The site on At1g01640, a BTB/POZ domain-containing protein from Arabidopsis thaliana, poses a problem of mixed chemistry. Its helices and loops set greasy side chains among charged ones, so a binder must cover the former without stranding the latter away from water. Here we compare variants of a nanobody, numbering each chain sequentially. All structures and effects come from a structural model, so they are plausible predictions that remain untested.

Target: MTEAEQKAAFLGGLVVSFKEQMHTDVLVKPGEEAPPIPTHKAVLAARSKVFRNMLDSDECKTSPEESITLPDLSHDELKSLLEFLYSGNLKAPYNQYRSLYLAADKYDISYLQDVCRNHFIASLSSRNVLDILELASIPCDTILKDAAINHIVKHMEEVVVPMKYETFVQRNPDLSVEITRAYLRETKAKAKDHGAPLNGNTRPRIW

Starting nanobody: QVQLVESGGALVQPGGSLRLSCAASGFTFSSYVMRWYRQAPGKEREWVAGIGGTGYTITYEDSVKGRFTISRDDARNTVYLQMNSLKPEDTAVYYCAAKSYFDENYDYWGQGTQVTVSS

Structure prediction before any mutation:
């Protein structure tokens, strides 16, 4: 058994303590009418400075049931988030990834955001790329945004011909300008590779 | 009812400083990414800076990095833009915007405040 496997088994005891509600000291409430989830303050505070600040607040400390509320998450999304804080492995259904990605930014859980981002990059397609680009704009995620724009530029006809693109442009005129400019830079780069040098530099995109 | 009201725009000499404020009401302030945009005469609107709902995630457009600082004060429901080492190129109407993490399709905008940098 490798040292890595031994460390994983050792840390697995923390996951068991969550699942079996062993010695929990705080309740975490979702945004809907659903049972609060018993959790450990130490785990919350270790994984998120935002949760650490929420736990230190007078509102949490003075309530009859020490609790914090994450109002934007469903019960199932909250459970997935909390399990991730213990295990470091995201086992959520893919339909939760949008909410978990946004929660990761809101609560400053950078590793969860990275896991969700990598999923979105791996799943990029001409059908979903506009939705992923809109999503990336919310936290100003340049890594995901650049990946989405690169996909659009490489599949320009497939993405911009369908009616969905017209709706996207109406909602996101600034992003549509960025797509057009990225396409022009790609076209100049291809012309340079086939003959004439170009004097252009690529610039960072405007958010 | 959501409102964003910018203030602090002024005429200032190159190299000077200004602090813009954006007072927010009508929503849970911590649920929103707050942003500053600007629009110079005859140019398209451009993003300047953004700050996440908790204040921990901060991003800047390249031309303002090191000169501008975005911050938020949740007790006052206010976002700030401290602008130092101002240049004539920074002359624009500056807009405050709010983007919800979870209530999609709602971007809220202020009316803007004029910043003019000229000698």
């Amino acid at each position: 058994m490798t040292e890595a496997e031994q460390k994983a088994a050792f840390l697995g005891g923390l996951v068991v303590s969550f699942k079996e509600q062993m010695h929990t000291d705080v309740l975490v409430k979702p945004g809907e009418e659903a049972p609060p989830i018993p959790t450990h303050k130490a785990v919350l505070a270790a994984r998120s400075k935002v949760f650490r600040n929420m736990l230190d607040s007078d509102e949490c400390k003075t309530s009859p049931e020490e609790s914090i509320t994450l109002p934007d998450l469903s019960h199932d999304e909250l459970k997935s988030l909390l399990e991730f804080l213990y295990s470091g492995n995201l086992k959520a259904p893919y339909n939760q990834y949008r909410s978990l990605y946004l929660a990761a930014d809101k609560y400053d859980i950078s590793y969860l955001q990275d896991v969700c981002r990598n999923h979105f990059i791996a799943s990029l397609s001409s059908r979903n790329v506009l939705d992923i680009l809109e999503l990336a704009s919310i936290p100003c995620d340049t890594i995901l945004k650049d990946a989405a724009i690169n996909h659009i530029v490489k599949h320009m006809e497939e993405v911009v011909v369908p009616m969905k693109y017209e709706t996207f442009v109406q909602r996101n005129p600034d992003l549509s300008v960025e797509i057009t400019r990225a396409y022009l830079r790609e076209t100049k780069a291809k012309a340079k590779d086939h003959g004439a040098p170009l004097n252009g530099n690529t610039r960072p995109r405007i958010w | 009812q959501v409102q964003l009201v910018e203030s602090g725009g002024a005429l200032v000499q190159p190299g000077g400083s200004l602090r813009l404020s954006c007072a927010a009401s009508g929503f849970t302030f911590s649920s929103y990414v707050m942003r500053w945009y600007r629009q110079a005469p005859g140019k398209e609107r451009e993003w300047v800076a953004g700050i996440g709902g908790t204040g921990y995630t901060i991003t800047y457009e390249d031309s303002v990095k090191g000169r501008f600082t975005i911050s938020r004060d949740d007790a006052r429901n206010t976002v700030y833009l401290q602008m130092n080492s101002l240049k004539p190129e920074d002359t624009a109407v500056y807009y405050c915007a709010a983007k919800s993490y979870f209530d999609e399709n709602y971007d809220y905008w202020g009316q803007g405040t004029q910043v003019t940098v000229s000698s």

## Round 1: Positions 53 and 102

Binder G53 in CDR2 has no steady contact, while F102 in CDR3 rests against target D72, S99, L102 and A103. What does G53->T/F102->S do?

Prediction: Binding is expected to be much weaker than for the starting design. No reliable pose emerges. Losing the aromatic ring is a plausible cause, though threonine may contribute.

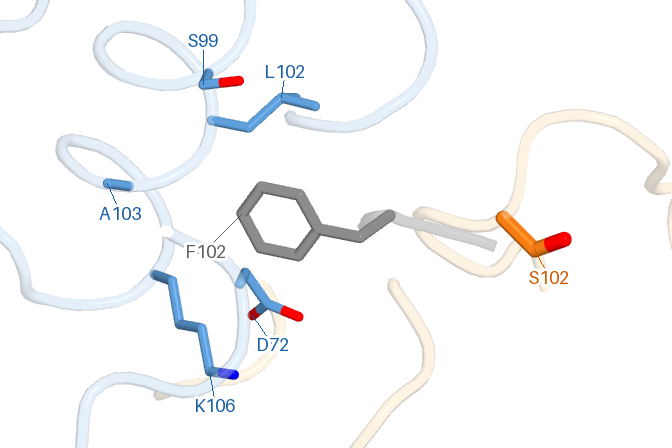
F102->S near target D72, S99, L102 and A103, with the old side chain gray, the new orange and target residues blue. Only one of the repeated predictions is pictured each time, with dashes for its possible hydrogen bonds; a bond that most other predictions lack is treated as absent in the text.

## Round 2: Positions 53 and 59

Binder T59 in CDR2 lies against target C140. What if it grows along with the contact-free glycine, in G53->Y/T59->M?

Prediction: The pair is predicted to be strongly deleterious, so the starting design stays. The model cannot place this binder confidently, perhaps because CDR2 lacks room for the bulk.

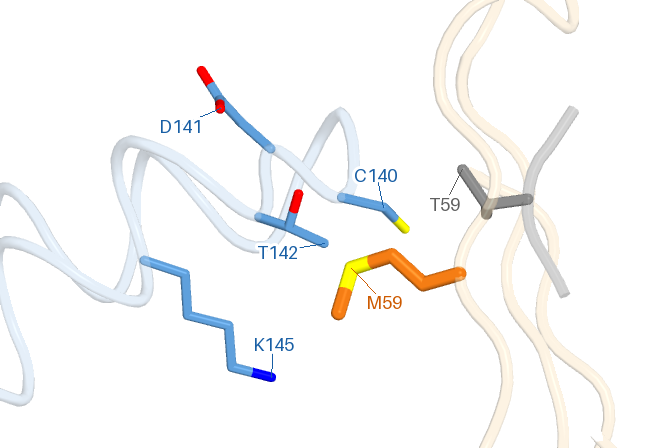
T59->M with target C140, D141, T142 and K145.

## Round 3: Two serines

Binder T54 in CDR2 touches target V50 and K106 and hydrogen-bonds to the latter's backbone. How does G53->S/T54->S fare?

Prediction: Predicted affinity is higher, making this the best design so far. Both serines graze target K106, S54 also brushes target V50, and binder R35 gains contact with target C140. These light contacts do not clearly explain the gain.

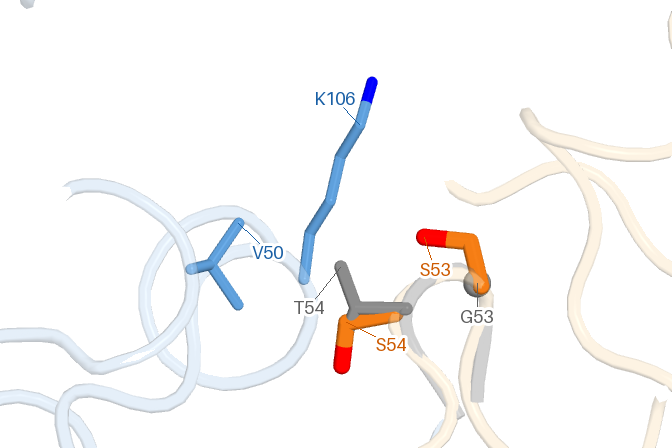
G53->S/T54->S beside target V50 and K106.

## Round 4: Arginine at 53

Binder S53 only skims target K106. What happens with S53->R alone?

Prediction: This variant is predicted to bind far more weakly and is dropped. Its pose is uncertain, but a long, positive side chain probably crowds or repels the target's lysine.

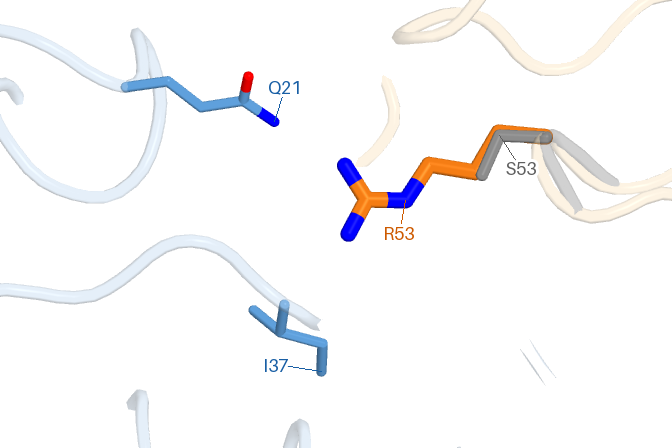
S53->R, with the earlier binder superimposed, and target Q21 and I37.

## Round 5: Positions 33 and 52

Binder V33 in CDR1 lightly touches target I138, and G52 in CDR2 brushes target D105. What follows from V33->W/G52->S?

Prediction: Computed affinity falls sharply, and the round 3 design stands. There is no dependable pose to inspect. Tryptophan may be too large here, though this round cannot separate the edits.

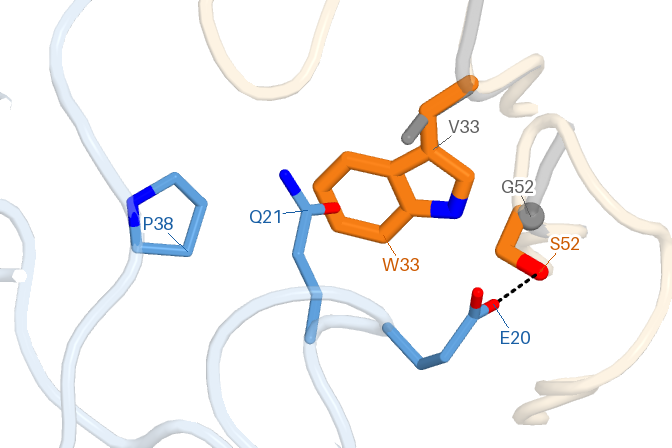
V33->W/G52->S, with the earlier binder superimposed, and target E20, Q21 and P38.

## Round 6: Positions 53 and 101

Binder Y101 in CDR3 nestles against target L102, D105 and K106, hydrogen-bonding to the aspartate. What if it changes while S53, at the edge of target K106, reverts: S53->G/Y101->H?

Prediction: Much weaker binding is predicted, and neither edit is kept. The model settles on no clear pose. Since the starting design accommodates glycine, histidine is the likelier culprit, being too short to reproduce tyrosine's reach.

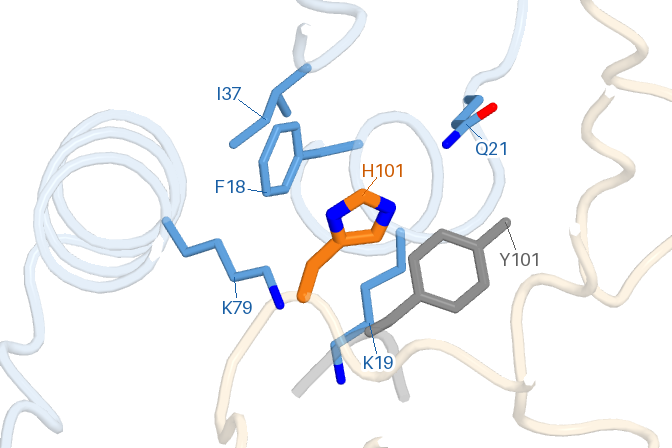
Y101->H, with the earlier binder superimposed, and target F18, K19, Q21, I37 and K79.

## Round 7: Aspartate at 102

Binder F102 still covers target D72, S99, L102 and A103. How does F102->D compare?

Prediction: The edit is predicted to be severely deleterious and is discarded. No trustworthy pose results. As with serine in round 1, the ring's nonpolar packing is presumably lost, and aspartate may also repel target D72.

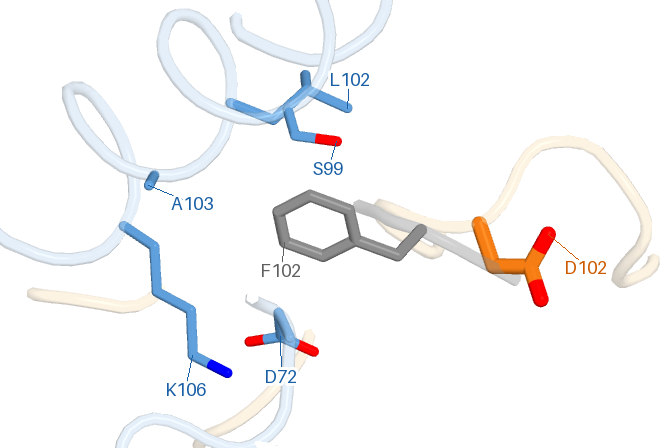
F102->D among target D72, S99, L102 and A103.

## Round 8: Positions 35 and 52

Binder R35 in CDR1 hydrogen-bonds to the backbone of target S137 and I138 and touches C140, while binder G52 just reaches target D105. What does R35->N/G52->Q bring?

Prediction: Predicted affinity is far lower, so the round 3 design remains. The binder's placement is unresolved. Asparagine is probably too short for arginine's backbone bonds, and glutamine may add crowding.

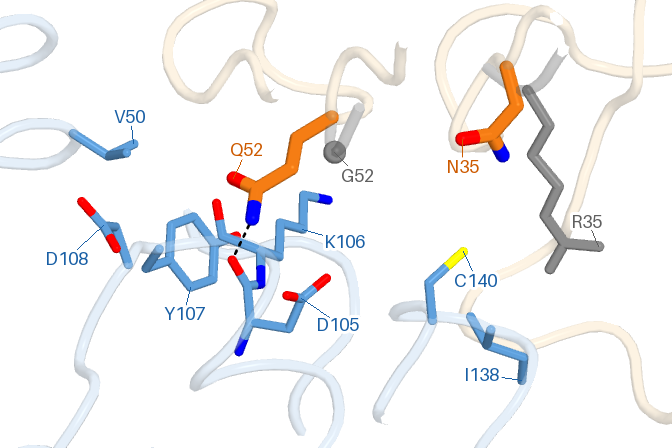
R35->N/G52->Q with target D105, K106, I138 and C140.

## Round 9: Positions 52 and 56

Binder Y56 in CDR2 leans on target K49, V50 and D108 and hydrogen-bonds to target N53. With binder G52 still grazing target D105, what is the effect of G52->S/Y56->S?

Prediction: The pair is predicted to be beneficial and gives the best design so far. S56 hydrogen-bonds to target D108 and S52 brushes target D105, although binder T57 loses its contact and hydrogen bond with that residue. A small hydroxyl may suit this charged patch. Serine's acceptance at 52 also points to tryptophan as the trouble in round 5.

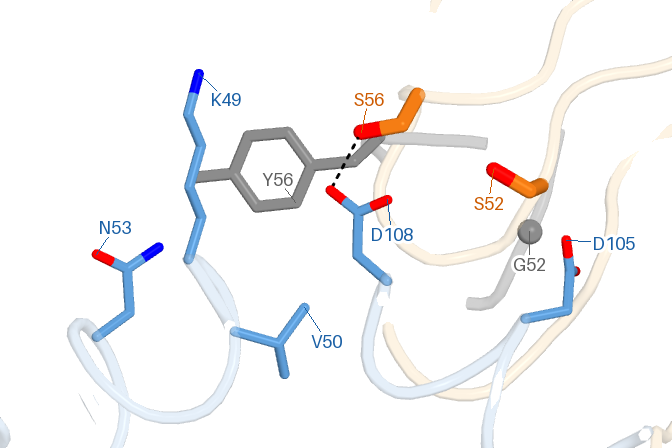
G52->S/Y56->S near target K49, V50, N53, D105 and D108.

## Round 10: Positions 33, 54 and 59

Binder V33 skims target I138, binder S54 skims target V50, D105 and D108, and binder T59 meets target C140. How about V33->M/S54->R/T59->N?

Prediction: The trio is predicted to bind much more weakly and is set aside. Without a credible pose the cause is unclear, though longer side chains at 33 and 54 may not fit.

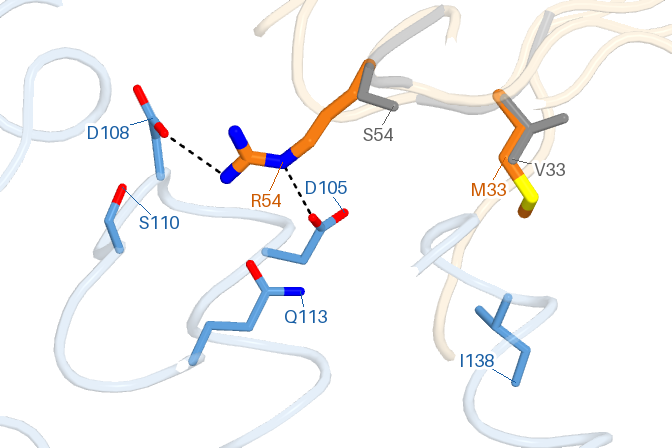
V33->M/S54->R, with the earlier binder superimposed, and target D105, D108 and I138.

## Round 11: Valine and arginine

Binder S53 brushes target K106, and binder T59 sits against target C140. Where does S53->V/T59->R lead?

Prediction: Modelled affinity drops steeply, leaving the round 9 design in place. V53 presses on target K106, R59 hydrogen-bonds to the backbone of target C140, and binder S54 bonds to target D108. However, binder K99 loses contact with target I138. The added contacts may come at the expense of overall fit.

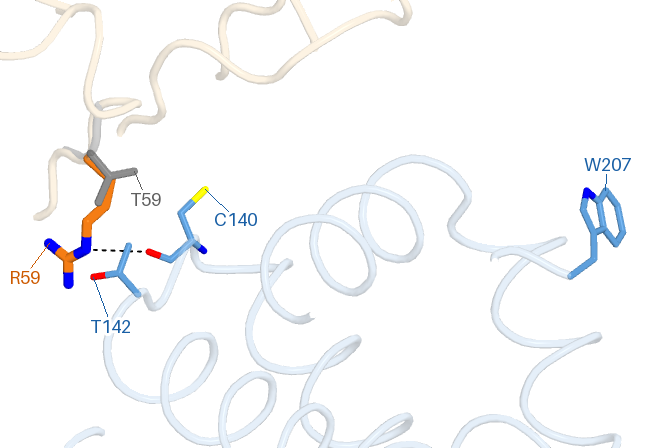
T59->R with target C140, T142 and W207.

## Round 12: Positions 31, 59 and 104

Binder S31 in CDR1 grazes target K106, binder T59 touches target C140, and E104 in CDR3 has no steady partner. What does S31->D/T59->S/E104->R do?

Prediction: This variant is predicted to bind more tightly and becomes the best design so far. D31 settles against target K106, S59 brushes target C140 and T142, and binder T57 regains its bond to target D105. R104 forms a salt bridge with target E134 and hydrogen-bonds to the backbone of target R171, despite that residue's nearby positive charge. Better charge matching is a likely reason, but no edit is isolated.

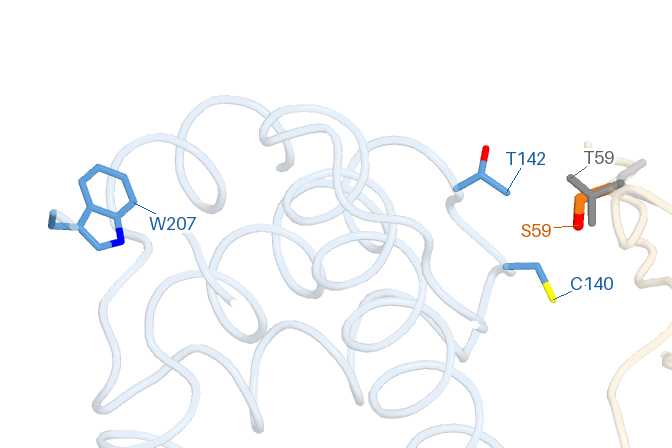
T59->S beside target C140, T142 and W207.

## Round 13: Two glutamines

Binder D31 and S54 rest on target K106 and D108, respectively. What changes with D31->Q/S54->Q?

Prediction: Predicted affinity is lower, and the edits are dropped. Both contacts persist, Q54 reaches target V50, and binder W47 and T57 add contacts. But binder R35 loses its hold on target I138 and C140, and binder E44 leaves target V177. The longer side chains may shift the binder.

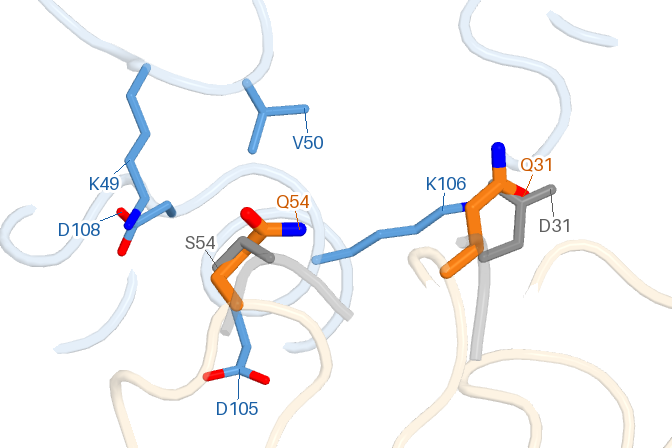
D31->Q/S54->Q near target V50, K106 and D108.

## Round 14: Positions 35 and 53

Binder R35 bonds to the backbone of target S137 and I138, and binder S53 now bonds to that of target K106. How does R35->K/S53->Y fare?

Prediction: The combination is predicted to be highly deleterious. K35 keeps the bond to target S137 and contact with C140 but misses I138. Y53 lies against target V50 and K106 without serine's hydrogen bond, and binder R104 nears the like charge of target R98. Lost backbone bonds plausibly outweigh the extra packing.

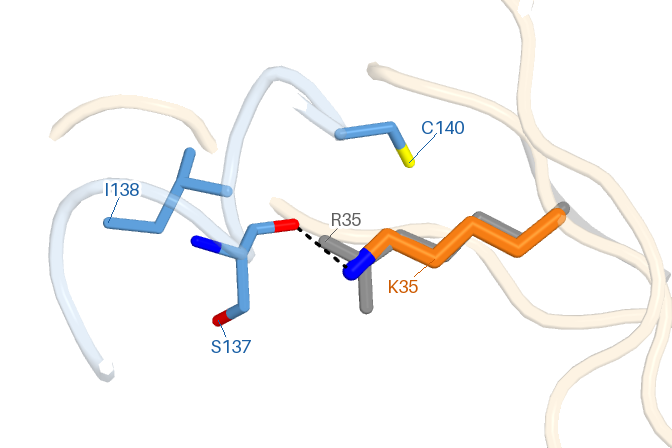
R35->K with target S137, I138 and C140.

## What this target wants

The best design overall comes from round 12 and carries S31->D/G52->S/G53->S/T54->S/Y56->S/T59->S/E104->R. Its predicted affinity is far higher than the starting design's.

Final nanobody: QVQLVESGGALVQPGGSLRLSCAASGFTFSDYVMRWYRQAPGKEREWVAGISSSGSTISYEDSVKGRFTISRDDARNTVYLQMNSLKPEDTAVYYCAAKSYFDRNYDYWGQGTQVTVSS

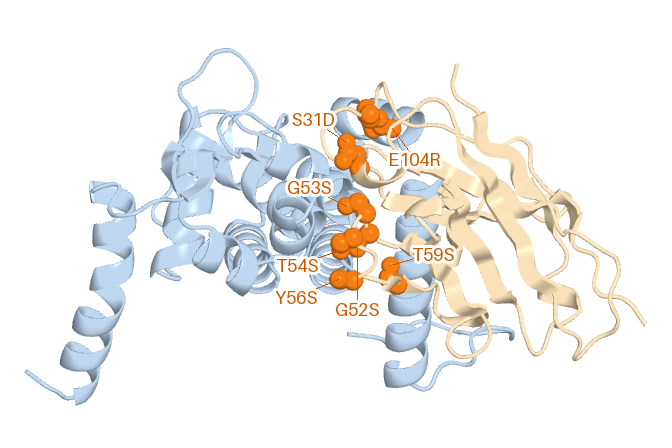
The final complex, with the target pale blue, the binder pale orange and side chains that differ from the start as orange spheres.

The predictions favor two aromatics in CDR3: F102 over target L102 and A103, and Y101 bonding to target D105. They also favor arginine at binder 35, reaching the backbone of target S137 and I138, with binder K99 against I138.

Around this core, they favor small hydroxyl side chains at binder 52, 53, 54, 56 and 59, an acid at 31 beside target K106, and arginine at 104 facing target E134, although these all arrive in groups. The clearest things to avoid are aspartate at binder 102 and arginine at 53. Combined edits also argue against larger side chains at 33, 53, 54 and 59, even where they add contacts.